The target is a MarR-type helix-turn-helix domain protein from Pseudomonadota: MRQAATVPDDVLKLSAWLPYRLFLVAAQVARPLEGFYGEAFGLSQAGWRILAVIAERDSANAAEIGRACALDPFAVSRGIGQLVELGFAVRRSGKLDRRTAAVSITRSGRNAFNRIAALGNAIEARLLSRLTEAEQATLGSALTRLEAESARIDAGGWRALLDDRGGS

The starting design is an 86-residue minibinder: MISENLKERLWDFLEYSADNGMGPEEIFKNLKYIAKYSKDEVKDYKELYKEFKKIFKEDYEYFKSVISEESKKKLEELKKEVLKDE

Co-folded model of the target and the binder:
Amino acid sequence: MRQAATVPDDVLKLSAWLPYRLFLVAAQVARPLEGFYGEAFGLSQAGWRILAVIAERDSANAAEIGRACALDPFAVSRGIGQLVELGFAVRRSGKLDRRTAAVSITRSGRNAFNRIAALGNAIEARLLSRLTEAEQATLGSALTRLEAESARIDAGGWRALLDDRGGS
Amino acid sequence: MISENLKERLWDFLEYSADNGMGPEEIFKNLKYIAKYSKDEVKDYKELYKEFKKIFKEDYEYFKSVISEESKKKLEELKKEVLKDE
């Protein structure tokens, strides 16, 4: 006879845990995009994320890029170097004024970004085709609120969450 | 001898490391790692560290001016380690 009383009531099941489900959806749509930009352009995932940031901002320094991409300093440094090597980015100011130094997208980088983004948009359109317009609007609104709360959770750190659950 | 590409990568690494509040121990560990995997661009760690030190001396005030107060503590710790013989 199984003792049901020894099974925790709050057993986490990944298949029902929303953060994991969101990760799984994101990962499954990311793989075909990664296959394309890896094969067509020789881009790493870090390189793609950096390219997307400088495409959006026209230029950015390494710290701005790193914060936007959630990449550590080593990964940002290597990824910028990769983009420069591929001809997708240039460093602007060189030695004379490092304060205005920025990584800027090139015409070739913009073209690569546009082709990758077109596939990304097609993947998104296919994914969203499973939802009504009302469902899409509700999902967008919910994601906005979840993004804000997840940022607060991250800033507060795990210790605060455990202290609250301990009945403080 | 150190390539221009690696000098630029090193500058980007230092700028974001300072902004990220990376401490001296972790920075030095990453510099050793960079030297290990960049043998075609730099002879050894000693040459890489020489360039790092040059960048740090030249751009310290810039890095200090663009980072948070919390990160400034770590940058000052790095300054003490880098310039202790100066």
């Amino acid at each position: 006879m199984r003792q049901a009383a020894t099974v925790p009531d709050d057993v986490l099941k990944l298949s029902a845990w929303l953060p994991y489900r969101l990760f799984l959806v994101a990962a499954q749509v990311a793989r075909p995009l990664e296959g394309f930009y890896g094969e067509a352009f020789g881009l790493s995932q870090a390189g793609w994320r950096i390219l997307a940031v400088i495409a959006e901002r026209d230029s950015a320094n390494a710290a701005e890029i790193g914060r936007a991409c959630a990449l550590d300093p080593f990964a940002v440094s290597r990824g910028i170097g990769q983009l420069v090597e591929l001809g997708f980015a240039v460093r602007r100011s060189g030695k004379l004024d490092r304060r205005t130094a920025a990584v800027s997208i090139t015409r070739s980088g913009r073209n690569a970004f546009n082709r990758i983004a077109a596939l990304g948009n097609a993947i998104e359109a296919r994914l969203l085709s499973r939802l009504t317009e009302a469902e899409q609007a509700t999902l967008g609104s919910a994601l906005t609120r979840l993004e804000a709360e997840s940022a607060r959770i991250d800033a507060g750190g795990w210790r605060a969450l455990l202290d609250d659950r301990g009945g403080s | 001898m150190i390539s221009e590409n690696l000098k630029e990568r090193l500058w980007d690494f230092l700028e974001y490391s300072a902004d990220n509040g990376m401490g001296p121990e972790e920075i030095f560990k990453n510099l050793k790692y960079i030297a290990k995997y960049s043998k075609d661009e730099v002879k050894d760690y000693k040459e890489l560290y020489k360039e790092f030190k040059k960048i740090f001396k030249e751009d310290y005030e810039y890095f200090k001016s663009v980072i948070s107060e919390e990160s400034k503590k770590k940058l000052e710790e790095l300054k003490k380690e880098v310039l202790k013989d100066e």

The site is a patch of target helices and loops, where Ala62, Ala63, Pro73 and Phe74 offer nonpolar surface and Arg67, Arg78, Arg91 and Arg98 supply positive charge. The binder meets it mainly with helix 1, assisted by helices 2 and 3. All structures and outcomes described here are computed rather than measured. Each candidate is compared with the parent, the best design up to that point.

## Candidate 1: D19E+N30D

Binder Asp19, in helix 1, rests on target Ala63 and forms a salt bridge with target Arg67, while binder Asn30, in helix 2, grazes target Phe74. The double swap ranks lower. Its placement on the target is uncertain, and neither swap can be blamed alone.

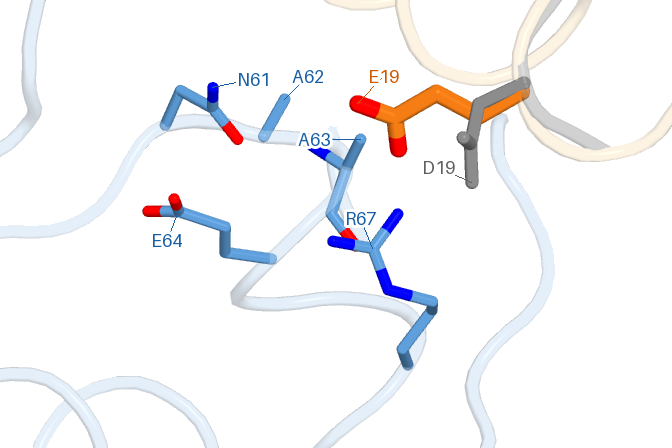
D19E laid onto the parent's pose near target Ala63 and Arg67, with the old side chain gray, the new one orange and target residues blue. Dashes in these pictures mark polar contacts in a single prediction; the text counts only contacts that most of the models share.

## Candidate 2: Y33I

In binder helix 2, Tyr33 lies against target Phe74. With isoleucine, the modelled interaction gets weaker. No reliable arrangement emerges, but a short, branched side chain may be a poor substitute for ring-to-ring packing.

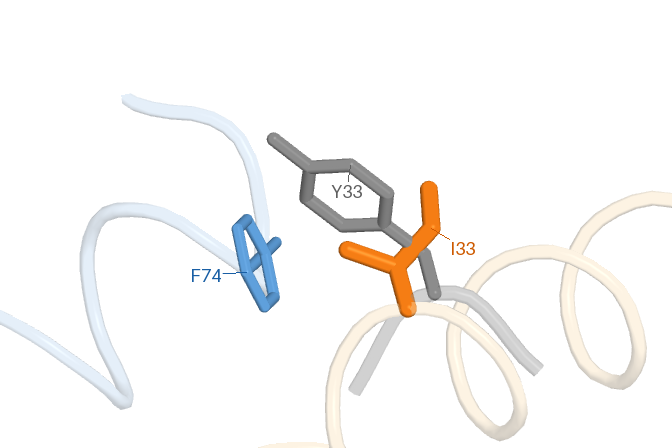
Y33I beside target Phe74.

## Candidate 3: W11N

Trp11 in binder helix 1 leans on target Arg98. Asparagine is predicted to impair binding. Its contacts are uncertain, though it plausibly lacks the broad face that tryptophan offers an arginine.

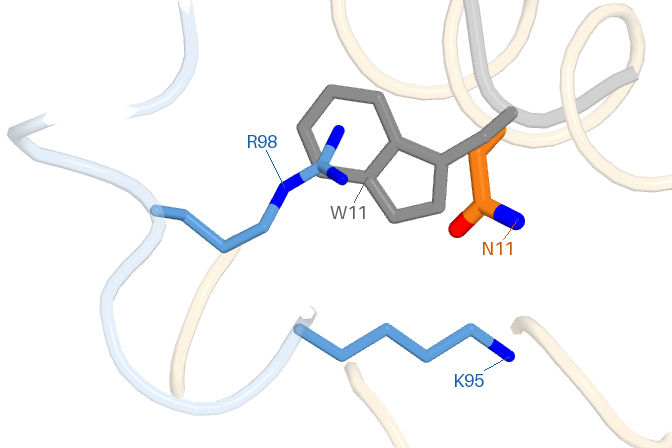
W11N with target Lys95 and Arg98.

## Candidate 4: R9W

Binder Arg9, also in helix 1, makes a backbone hydrogen bond with target Ser77. Predicted affinity is lower with tryptophan. The complex is too uncertain to interpret, and a backbone contact does not explain a side-chain preference.

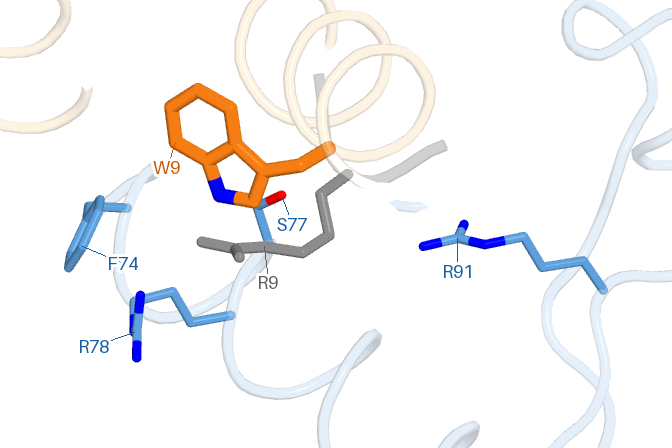
R9W near target Phe74, Ser77 and Arg78.

## Candidate 5: Y62W

From binder helix 3, Tyr62 touches target Arg99. Enlarging the ring brings a predicted loss. Where the tryptophan settles is unclear; it may be too bulky for the space.

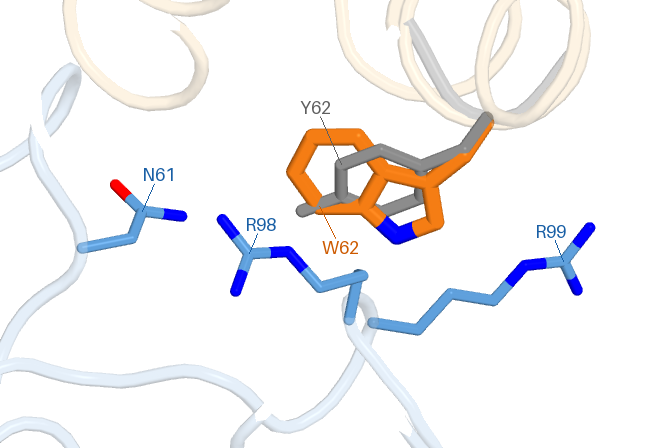
Y62W overlaid on the parent's pose, near target Arg98 and Arg99.

## Candidate 6: Y16N+Y33M

Tyr16 in binder helix 1 nestles among target Ala62, Ala63, Gly66, Leu71, Asp72, Pro73 and Val76, hydrogen bonding to the backbone of Gly66 and Leu71. Binder Tyr33 meets target Phe74. Replacing both yields a candidate that ranks lower. It has no dependable bound structure, and the loss of either ring could be responsible.

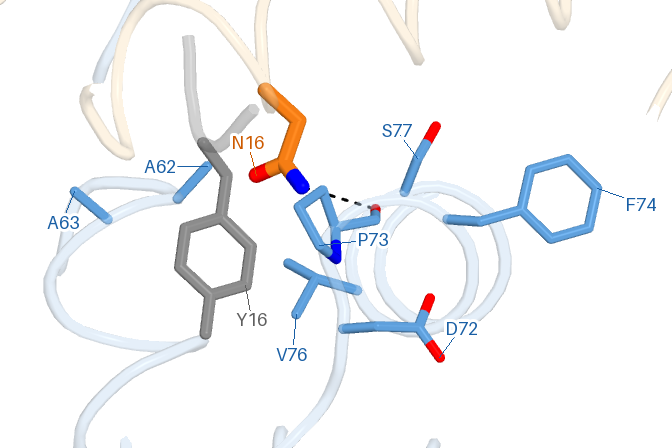
Y16N among target Ala62, Ala63, Pro73 and Val76.

## Candidate 7: D19Y

This swap puts an aromatic ring where binder Asp19 contacts target Ala63 and Arg67. The modelled interaction weakens. The ring cannot be placed with confidence, but a neutral tyrosine cannot keep the salt bridge, which is the likely cost.

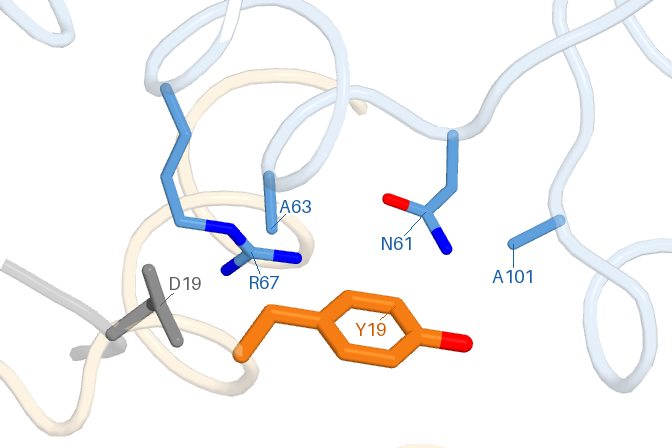
D19Y with target Asn61, Ala63 and Arg67.

## Candidate 8: Y62Q

Binder Tyr62, next to target Arg99, now gives way to a flexible polar side chain. Predicted affinity is lower, and the new contacts are unresolved. Since tryptophan also loses here, the position may prefer a ring of tyrosine's size.

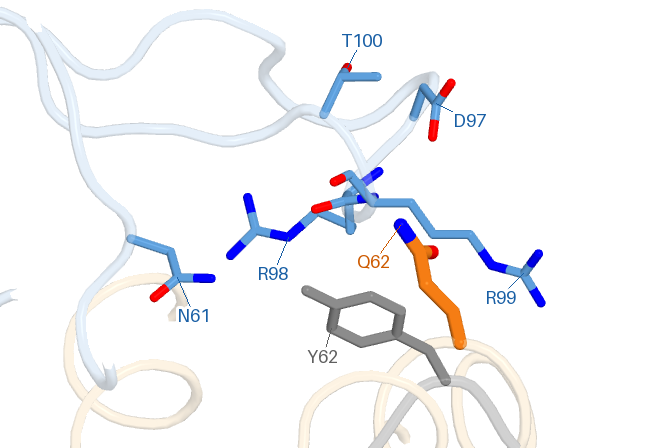
Y62Q superimposed on the parent's pose, near target Arg98 and Arg99.

## Candidate 9: D19L

Leucine branches like binder Asp19 but lacks the charge that pairs with target Arg67. The swap is predicted to impair binding and leaves the binder's position in doubt. Together with the tyrosine and glutamate candidates, this suggests that both charge and short reach matter, although glutamate is only tested alongside another swap.

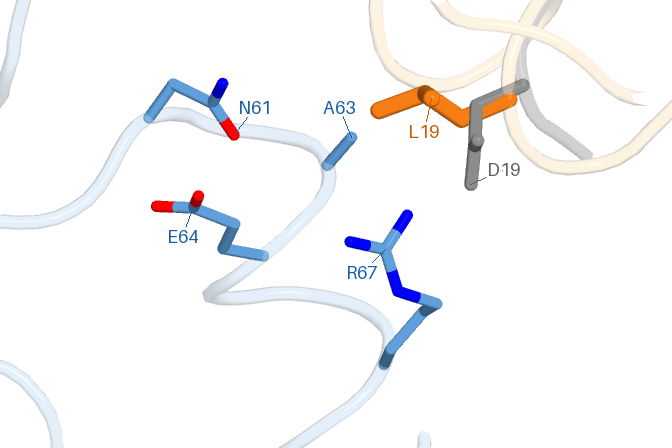
D19L laid onto the parent's pose beside target Ala63 and Arg67.

## Candidate 10: E8W

Glu8 in binder helix 1 lies along target Arg91 and forms a salt bridge with it. The tryptophan candidate ranks higher. Trp8 still touches target Arg91 and extends to Gly94, Arg98 and Ala101, while binder Asp12 gains contact with target Ser77. The wider packing apparently outweighs the lost charge pair, perhaps because an indole ring suits arginine neighbors. E8W is carried forward in the new parent.

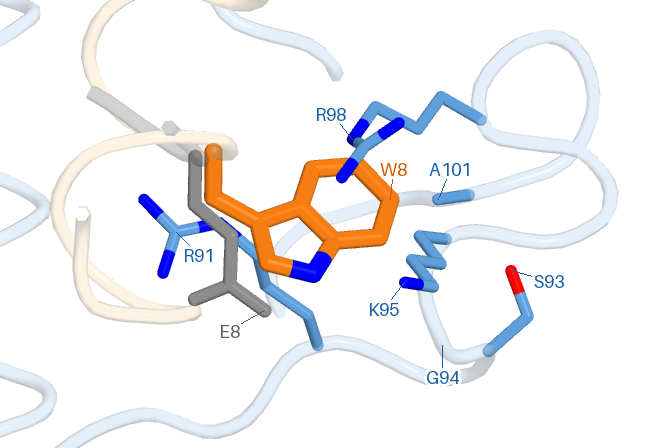
E8W with target Arg91, Gly94, Arg98 and Ala101.

## Candidate 11: N30L

In this parent, binder Asn30 sits against target Phe74. Leucine causes a large predicted loss. There is no trustworthy structure to explain it, but simply making this position hydrophobic appears insufficient.

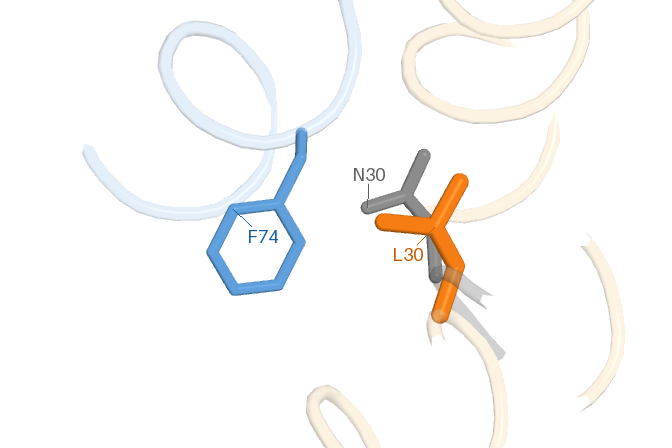
N30L overlaid on the parent's pose next to target Phe74.

## Candidate 12: W11V+S17M

Both swaps fall in binder helix 1, where Trp11 contacts target Arg98 and Arg99, and Ser17 contacts target Pro73. The modelled interaction gets much weaker, with no clear binding geometry. Valine may cover too little surface, or methionine may crowd the proline; this candidate cannot separate the two.

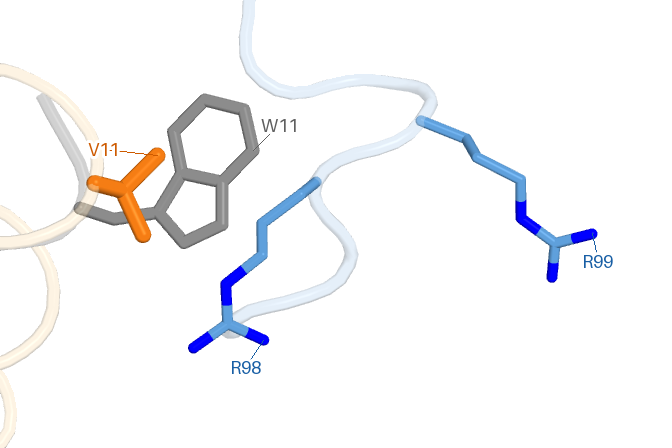
W11V beside target Arg98 and Arg99.

## Candidate 13: N30Y+Y37E

In binder helix 2, Asn30 touches target Phe74, whereas Tyr37 has no consistent partner on the target. The pair ranks far higher. Binder Tyr30 lies against target Phe74 and binder Glu37 forms a salt bridge with target Arg78, though the backbone hydrogen bond between binder Arg9 and target Ser77 disappears.

An aromatic ring may suit the phenylalanine in a way leucine does not, and the acid complements a positive surface. Either or both could account for the gain. Both swaps join E8W in the parent.

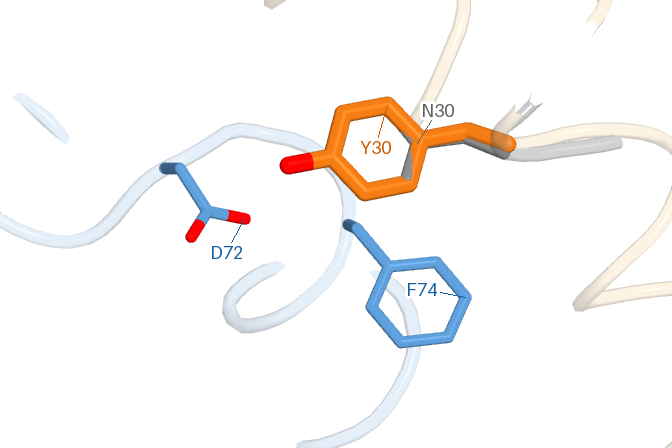
N30Y with target Asp72 and Phe74.

## Candidate 14: S17P

Binder Ser17 faces target Pro73 from within helix 1. With proline in its place, predicted affinity is far lower. That contact survives and binder Arg9 gains a hydrogen bond to target Ser77, but target Ala63 loses its backbone hydrogen bond with binder Glu15 and its packing with binder Asp19. Proline lacks the amide hydrogen that a helix relies on, so it probably distorts this stretch.

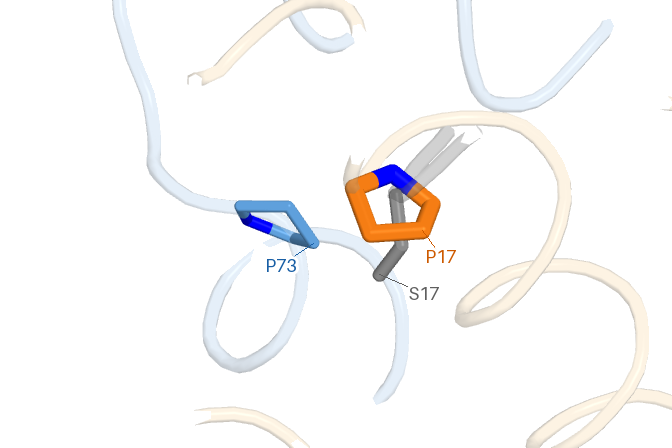
S17P next to target Pro73.

## Candidate 15: Y16M

Binder Tyr16 fills the space around target Ala62, Pro73 and Val76, and hydrogen bonds to the target backbone at Gly66 and Leu71. Methionine ranks lower. It keeps much of the packing and reaches target Ser77, but gives up those hydrogen bonds. Binder Asp12, Glu15 and Ser17 also lose contacts, while binder Asn5 picks up target Gly81 and Val84. The site seems to favor a ring tipped with a hydroxyl, which neither methionine nor asparagine supplies.

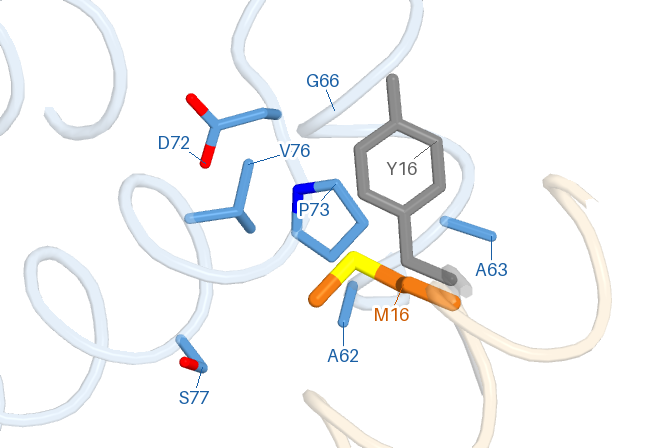
Y16M among target Ala62, Gly66, Pro73, Val76 and Ser77.

## Candidate 16: M22I

Met22, in the binder loop after helix 1, rests on target Pro73. Isoleucine is predicted to impair binding severely. It still touches that proline, and the hydrogen bond from binder Glu15 to the backbone of target Ala63 is lost. These contacts hardly explain so large a drop; branching close to the backbone may strain the loop.

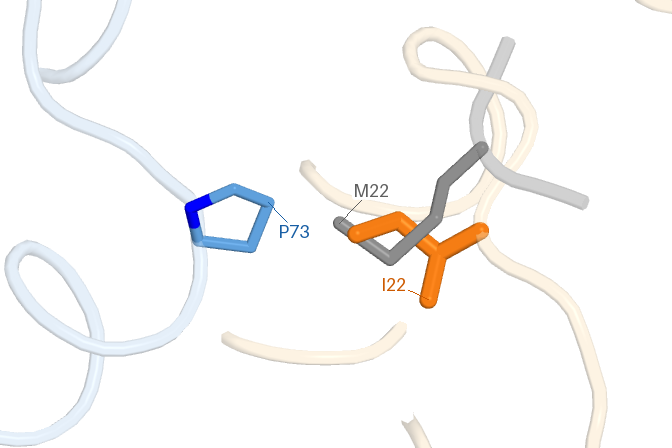
M22I beside target Pro73.

## Candidate 17: D59Q

Asp59 in binder helix 3 lies against target Arg98 and makes a salt bridge with it. The neutral glutamine brings a predicted gain. Gln59 only brushes target Leu96, but binder Trp11 gains contact with target Asp97, and binder Asp12 with target Ile80. Binder Glu15 loses its bond to the backbone of target Ala63, so that bond seems dispensable.

The benefit may be indirect: releasing the arginine could let the neighboring target loop settle against helix 1. D59Q is kept in the parent.

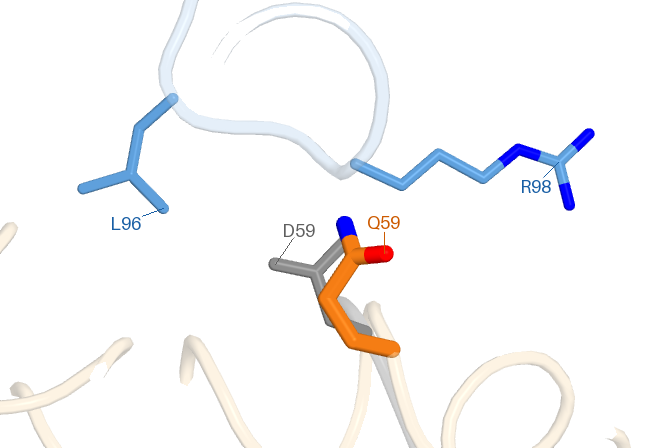
D59Q with target Leu96 and Arg98.

## Candidate 18: W11E

Binder Trp11 now spreads across target Leu96, Asp97, Arg98 and Ala101. With glutamate, the modelled interaction gets weaker. Glu11 finds no lasting partner, binder Lys7 and Trp8 both lose target Leu96, and Trp8 also loses target Thr100, although binder Tyr62 gains target Arg99. As with asparagine and valine, the likely problem is missing surface, which a charge opposite to arginine's does not replace.

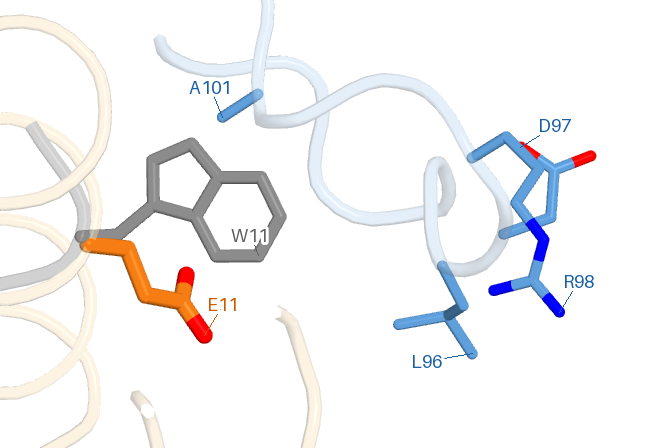
W11E with target Leu96, Asp97, Arg98 and Ala101.

## The resulting design

The best design is candidate 17, which carries E8W+N30Y+Y37E+D59Q, ranks far higher than the start and has a confidently predicted interface: MISENLKWRLWDFLEYSADNGMGPEEIFKYLKYIAKESKDEVKDYKELYKEFKKIFKEQYEYFKSVISEESKKKLEELKKEVLKDE

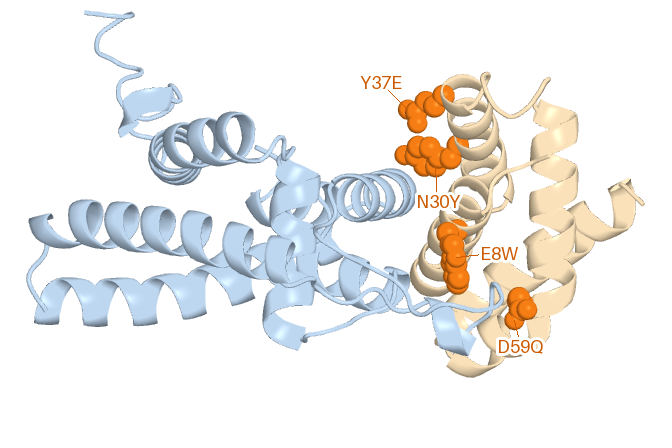
The whole final complex, with the target pale blue, the binder pale orange and side chains that differ from the start as orange spheres.

## What this target wants

The predictions favor large aromatic side chains along binder helix 1. Trp8 and Trp11 cover the target region around Arg91, Leu96, Arg98 and Ala101, while binder Tyr16 combines packing with hydrogen bonds to the target backbone. Target Phe74 is met by binder Phe13, Tyr30, Tyr33 and Ile34. At binder position 62, tyrosine is preferred to both tryptophan and glutamine.

Acids are favored selectively. The best design pairs binder Asp12 with target Arg91, Asp19 with target Arg67 and Glu37 with target Arg78, though only Asp19 is probed by single swaps. At binder positions 8 and 59, predicted affinity rises when a salt-bridging acid gives way to tryptophan and glutamine, respectively.

The predictions argue against shrinking binder Trp11, removing the rings of Tyr16 or Tyr33, neutralizing Asp19, or putting tryptophan at position 9 or leucine at 30. Beside target Pro73, they favor the binder's small Ser17 and flexible Met22, and strongly disfavor proline at 17 or isoleucine at 22.